A nanobody against a Prevotella DUF4878 domain-containing protein

The binder, a nanobody, covers a surface of helices, strand segments and loops on a DUF4878 domain-containing protein from an unclassified Prevotella. Acidic side chains lie there among nonpolar ones. All structures and effects on binding described here are computed by a model, not measured.

The target sequence is: MFVMAACSGGNTPGGVAEKAVKCMKDKDYKGYVDLVDITETGEHSEAEMRSELTMLLSEKASKDIEKDGEIESYKILSEEISEDGAHAVVKMQIAYSKGNTDTEEIKLVKTDAGDWMLDMGK

The starting nanobody is: QVQLVETGGGSVQAGDSLTLSCAASERTSDIFRMGWYRQVPGKEREPVAALLWRSGSTNYADSVEGRFTISRDNAKNTMYLRMSSLKPEDTAVYYCAAIPPLRAAGFYDYWGQGTQVTVSS

Here is the predicted structure of the unmutated complex.
């Protein structure tokens, strides 16, 4: 059994955003969902929400790959942390194998435990 | 870009029923979660009902369980809130919201403009 290397970038908004894009590139949807701040807003359980999101991402990625190709490369354009230190926006440039290039603004939140995670909104 | 439009609000009497609709401007096959929220002036917006779009799983706030039903019509990209046995305390502005994931990473957070529901005793 080998010890899996921790993803680079550590516990920073940019590091988590890069980890998330790498998970999607590698088709590691469970790994992606582990980076999402799943809060029990309303009354769906965390396990149910994680399962729903994992299945959605797998199906969506399949359609996205047919349309635009695979995620080929990505880089951080900017990282902005809010004045309260608990919210961030990372702007990333994403290139796809069929030639498209997009910019995405990825929102992150710092949890009570001090971890930066993807912010799914409310 | 997704735009959400609520309709169906209005003034009714206690005990009446009312159905709200939330139409999305584009296909919603990539929606993770949609829900209804409500806000009384001077109070924070609170959740009412939520739906996991893919599975159809639903949840309700305790105050509306048994009286309200959330549902969807995938073909029309529309979510509904059927409100039965309305009470004066259900008076609020009702908002729909949707959370689709982005292509590579992250989420959008879309909200409608709200629709007023007023329940007279």
């Amino acid at each position: 059994m080998f010890v899996m290397a921790a993803c680079s970038g550590g516990n920073t908004p940019g590091g988590v955003a890069e980890k998330a894009v790498k998970c999607m590139k590698d088709k590691d949807y469970k790994g992606y969902v582990d980076l999402v701040d799943i809060t029990e807003t309303g009354e769906h359980s965390e396990a149910e929400m994680r399962s729903e999101l994992t299945m959605l991402l797998s199906e969506k990625a399949s359609k996205d790959i047919e349309k635009d190709g695979e995620i080929e490369s990505y880089k951080i354009l900017s990282e902005e942390i809010s004045e309260d230190g608990a919210h961030a926006v990372v702007k990333m440039q994403i290139a796809y194998s069929k030639g498209n290039t997009d910019t995405e603004e990825i929102k992150l939140v710092k949890t009570d435990a001090g971890d930066w995670m993807l912010d799914m909104g409310k | 870009q997704v735009q959400l439009v609520e309709t169906g609000g209005g003034s009714v009497q206690a005990g009446d029923s009312l159905t709200l609709s939330c139409a999305a401007s584009e296909r919603t096959s990539d929606i993770f979660r949609m829900g209804w929220y409500r806000q009384v002036p001077g109070k924070e917006r609170e959740p009412v009902a939520a739906l996991l779009w893919r599975s159809g799983s639903t949840n309700y706030a305790d105050s509306v369980e048994g009286r309200f039903t959330i549902s969807r019509d995938n073909a029309k990209n529309t979510m509904y809130l059927r409100m039965s046995s309305l009470k004066p305390e259900d008076t609020a502005v009702y908002y729909c919201a949707a959370i689709p994931p982005l292509r590579a990473a992250g989420f959008y957070d879309y909200w409608g403009q709200g629709t007023q529901v007023t329940v007279s005793s």

Residues are numbered sequentially along each chain, not by an antibody scheme. Each step edits the nanobody and is compared with the running best, initially the starting design.

Step 1 makes L102E in CDR3, where the leucine only grazes the target's K60, E104 and E105. Predicted affinity decreases. The nanobody shifts, leaving the glutamate loosely near the target's M120 and G121, and binder D30 loses target K60. Repulsion from the two target glutamates may drive the move.

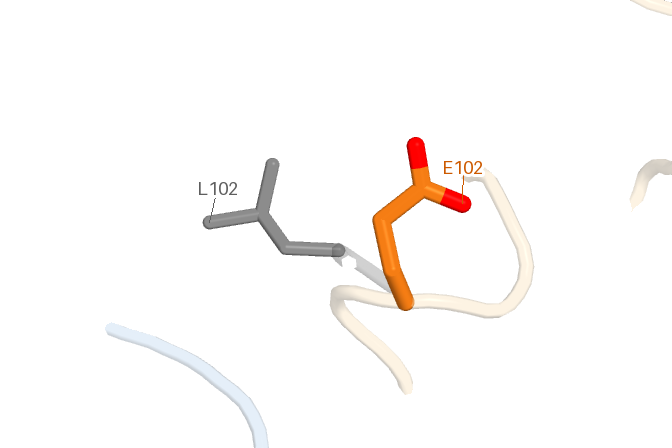
L102E, with the old binder laid onto the new pose, the old side chain gray and the new one orange; no target residue (blue in close-ups) is near enough to be drawn. Each close-up shows one of several predicted models, with close polar atoms joined by dashes; the text counts only contacts that most of the models share.

Step 2, L52S, replaces a CDR2 leucine that rests against the target's H44, E48, M49 and E52. The edit is strongly disfavored by the calculation, and the model finds no reliable placement for the nanobody. Serine is probably too small and polar to cover this patch.

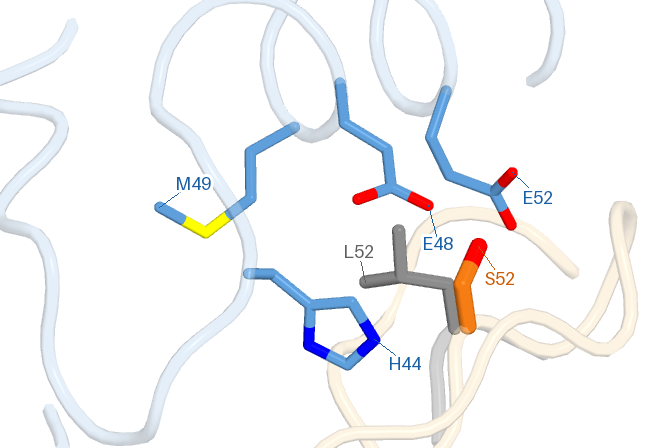
L52S laid onto the earlier pose, with target H44, E48, M49 and E52.

Step 3 combines R33S in CDR1 with A104Y in CDR3. The arginine hydrogen-bonds to target T41, while the alanine sits against target V21 and I94 and bonds through its backbone to target E104. The pair is predicted to diminish binding sharply, and no dependable complex emerges. A lost bond or crowding by tyrosine could be responsible, but this step cannot separate them.

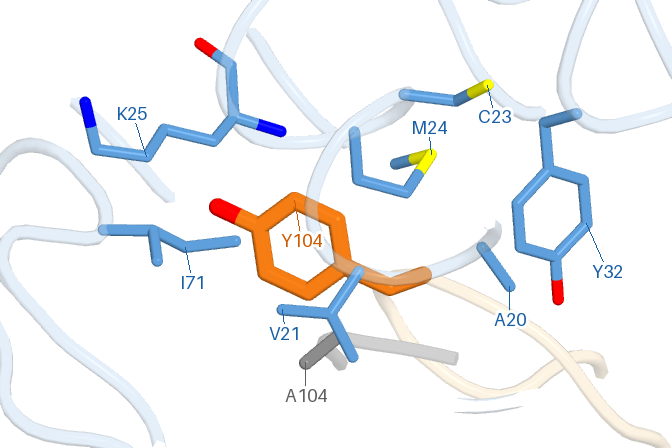
A104Y laid onto the earlier pose, with target A20, V21, C23, M24, K25, Y32 and I71.

Step 4 tries L52I, again at the leucine covering target H44, E48, M49 and E52. Predicted affinity is essentially unchanged, so the starting design remains the running best. Isoleucine keeps all these partners except M49, although binder W53 and R54 lose their backbone bonds to target E52. Set beside serine, this suggests that nonpolar bulk matters more here than exact shape.

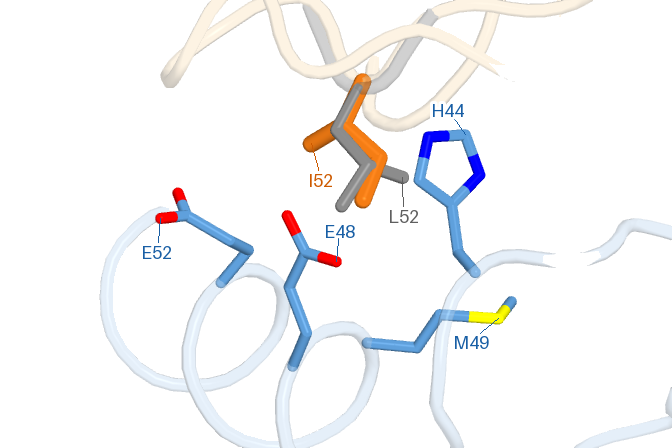
L52I with target H44, E48, M49 and E52.

Step 5 pairs A50G and R54S in CDR2. The alanine only brushes target H44, whereas the arginine lies along target M55, forms a salt bridge with E59 and bonds through its backbone to E52. The variant is far inferior by the score, and its position on the target is uncertain. Losing the arginine's contacts is a plausible cause, though glycine could also loosen the loop.

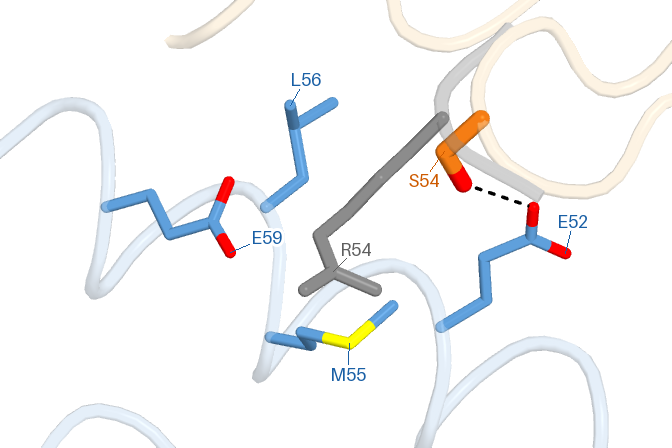
R54S with target E52, M55, L56 and E59.

Step 6 makes L102D, at the leucine lying loosely by target K60, E104 and E105. Predicted affinity decreases steeply, with no trustworthy pose to inspect. Both acids fare poorly at this position, which is consistent with negative charge being unwelcome near the target's glutamates.

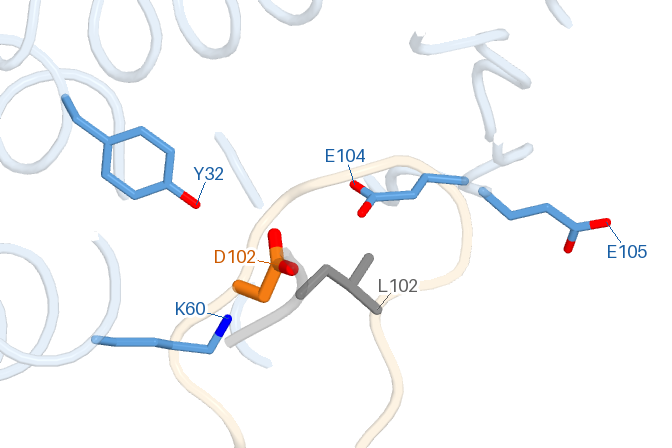
L102D laid onto the earlier pose, with target Y32, K60, E104 and E105.

Step 7, R54M, changes only the arginine that contacts target E52, M55 and E59. The calculation disfavors it. Methionine keeps the backbone bond to E52 and lies against target E52, M55, L56 and E59, but it cannot form the salt bridge. The broader packing apparently does not repay the lost charge pair.

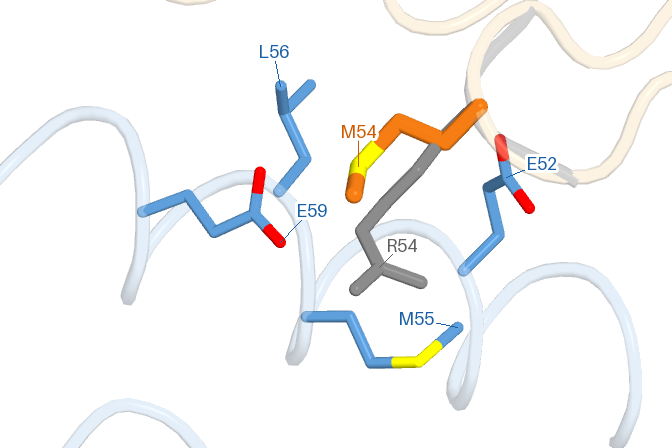
R54M with target E52, M55, L56 and E59.

Step 8 makes D109E in CDR3, where the aspartate has only glancing contact with target K107, G121 and K122. The edit is predicted to boost binding and joins the running best. The glutamate hydrogen-bonds to the backbone of K122, the last residue of the target sequence. Binder R33 now does so too, while binder W111 loses its contact there. One extra methylene probably gives the acid the reach it needs.

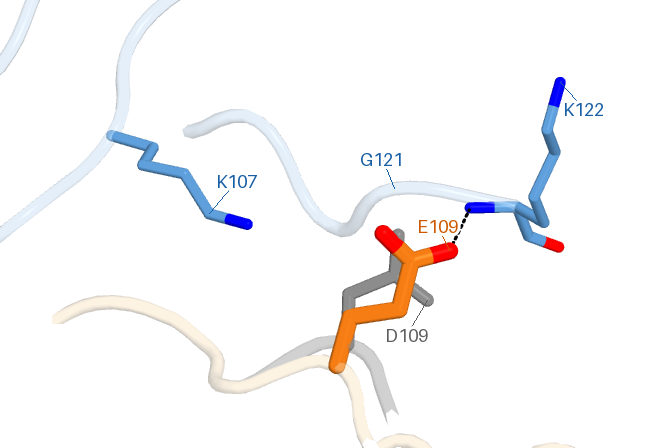
D109E with target K107, G121 and K122.

Step 9, P100R, replaces a CDR3 proline that has no lasting contact with the target. Predicted affinity increases, and the edit is carried forward with D109E. The arginine makes no lasting contact either, but the neighboring binder I99 now meets target M120. A freer loop or added positive charge near an acidic surface might help, though the contacts do not settle the cause.

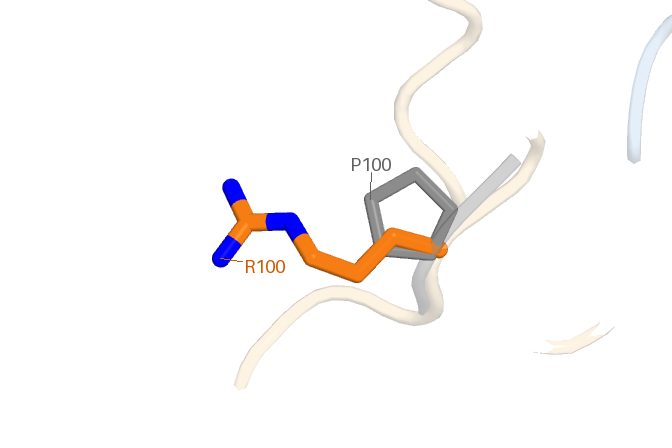
P100R, with no target residue near enough to be drawn.

Step 10 makes T58P in CDR2, at a threonine that just skims target H44. The calculation is indifferent, and the edit is not kept. Proline skims the same histidine, and binder L52 gains contact with target M49. The threonine's hydroxyl seems to contribute little.

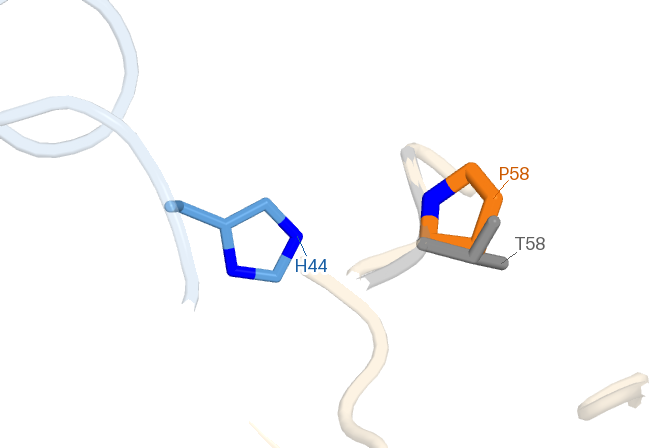
T58P with target H44.

Step 11, P101Y, replaces the CDR3 proline nestled against target L56, L57 and K60. The variant is inferior by the score. Tyrosine keeps L57 and K60 and reaches target Y32, but leaves L56. Further along the loop, binder R103 gains a salt bridge to target D68 but loses its hydrogen bonds to G69 and E104, and binder A104 parts from target V21. The large ring probably displaces a loop that fits better around the compact proline.

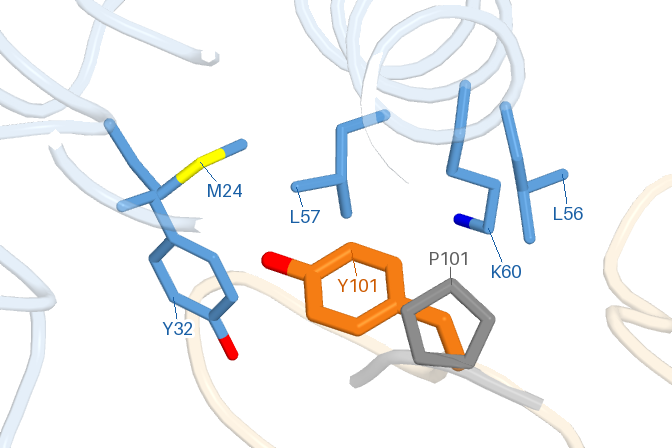
P101Y with target M24, Y32, L56, L57 and K60.

Step 12 combines I31F in CDR1 with T58P. The isoleucine lightly touches target L56, as the threonine does target H44. The pair is favored by the calculation, and both edits enter the running best. The new residues touch the same partners just as lightly, so the contacts do not explain the gain. Since T58P alone makes no clear difference on the same background, the phenylalanine is the likelier source, alone or in concert with the proline.

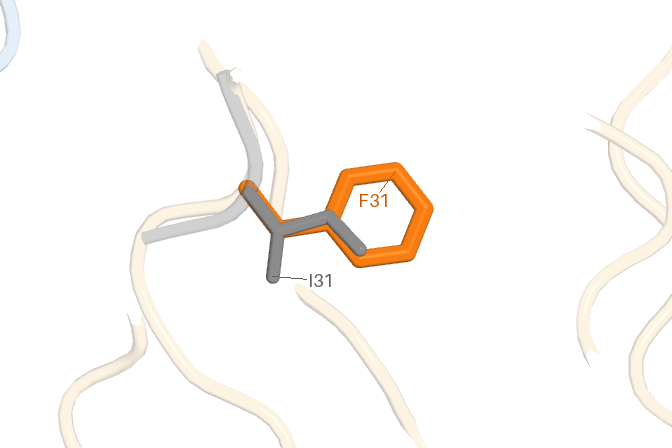
I31F, with no target residue near enough to be drawn.

Step 13 makes A104Y by itself, at the alanine that lies against target V21 and I94 and bonds to target E104. It is predicted to diminish binding. Tyrosine contacts target I94 and E104 but loses V21, and neither it nor binder R103 keeps a backbone bond to E104. The ring seems too large to let the loop lie close to the target's strand. Such crowding may also contribute in step 3, although the background differs and R33S is never tested alone.

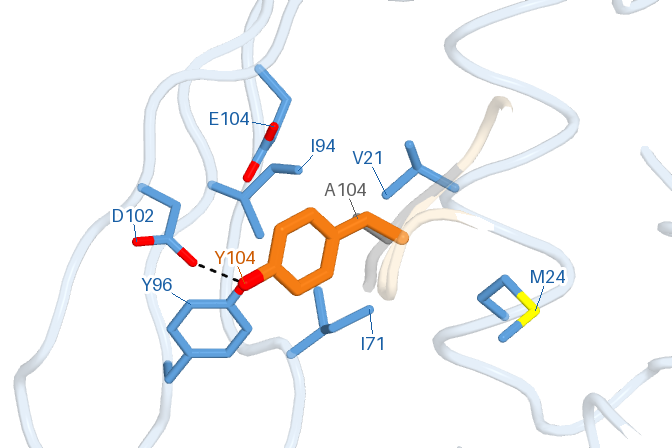
A104Y with target V21, M24, I71, I94, Y96, D102 and E104.

Step 14, F107L, changes a CDR3 phenylalanine set against target V36, L53 and M120. Predicted affinity stays about level, and the running best keeps phenylalanine. Leucine holds V36 and M120 but not L53. Nearby backbone bonds rearrange, and binder R103 trades its salt bridge with target D64 for one with D68. This nonpolar patch appears not to require an aromatic ring.

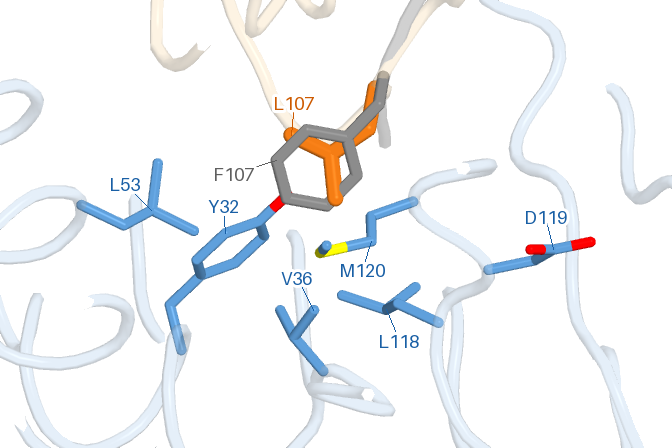
F107L with target Y32, V36, L53, L118, D119 and M120.

Step 15 makes A50L, at a CDR2 alanine now in faint contact with target E43 and H44. The variant is on a par by the score and is not adopted. Leucine settles against E43. There seems to be room for it, but a charged partner probably offers little reward for added nonpolar surface.

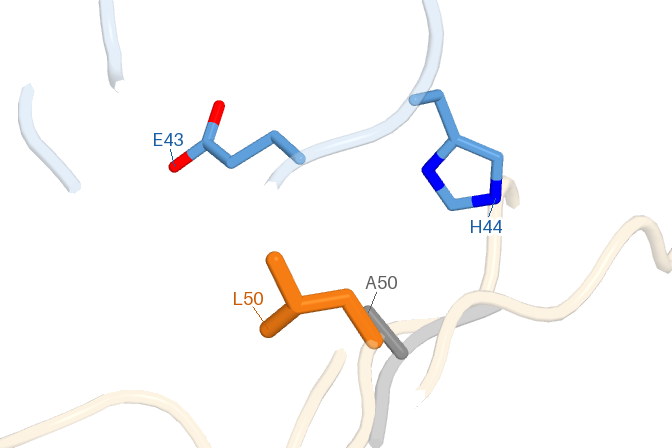
A50L with target E43 and H44.

Step 16 tries R54D. In the running best, this arginine lies along target M55 and L56, pairs with E59 and bonds through its backbone to E52. Predicted affinity decreases. Aspartate keeps only the backbone bond, and binder W53 and S55 each lose a hydrogen bond to target E52. A short acid is presumably ill suited to a site flanked by glutamates, and every tested variant lacking this arginine is disfavored.

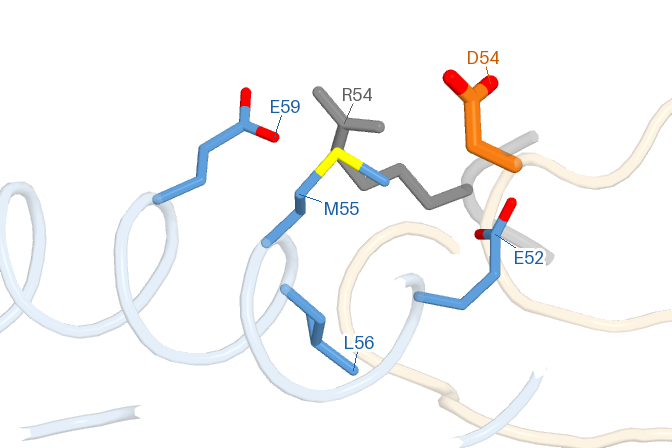
R54D with target E52, M55, L56 and E59.

The overall best design comes from step 12 and carries I31F, T58P, P100R and D109E. It is far superior to the start by the score, and its interface is predicted with confidence.

Its sequence is: QVQLVETGGGSVQAGDSLTLSCAASERTSDFFRMGWYRQVPGKEREPVAALLWRSGSPNYADSVEGRFTISRDNAKNTMYLRMSSLKPEDTAVYYCAAIRPLRAAGFYEYWGQGTQVTVSS

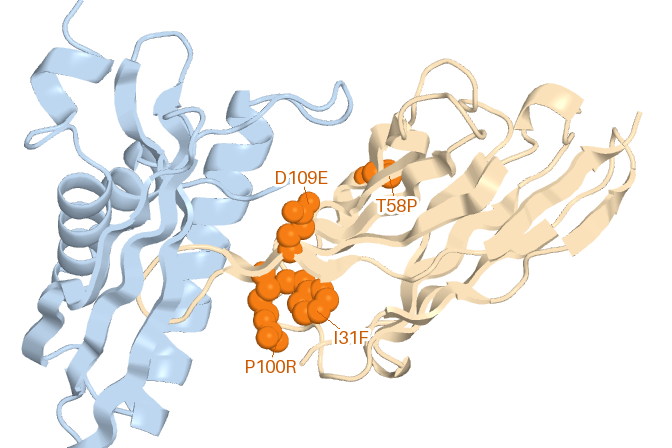
The final complex, with the target pale blue, the binder pale orange and the side chains that differ from the start as orange spheres.

The predictions favor a binder that holds the target's acidic helix with CDR2 and lays CDR3 closely over the adjoining surface. In CDR2, they favor a bulky aliphatic residue at 52, leucine or isoleucine, and an arginine at 54 to pair with target E59. In CDR3, they favor the compact P101 against target L56 and L57, the small A104 against target V21 and I94, phenylalanine or leucine at 107, and a glutamate at 109 that reaches the backbone of target K122. Binder F32 and R103 also make extensive modelled contacts, but neither is tested.

Arginine at binder position 100 and the pairing of F31 with P58 are favored for less evident reasons, while position 50 tolerates alanine or leucine. The calculations argue against acids at binder positions 54 and 102, methionine at 54, serine at 52, and tyrosine at 101 or 104.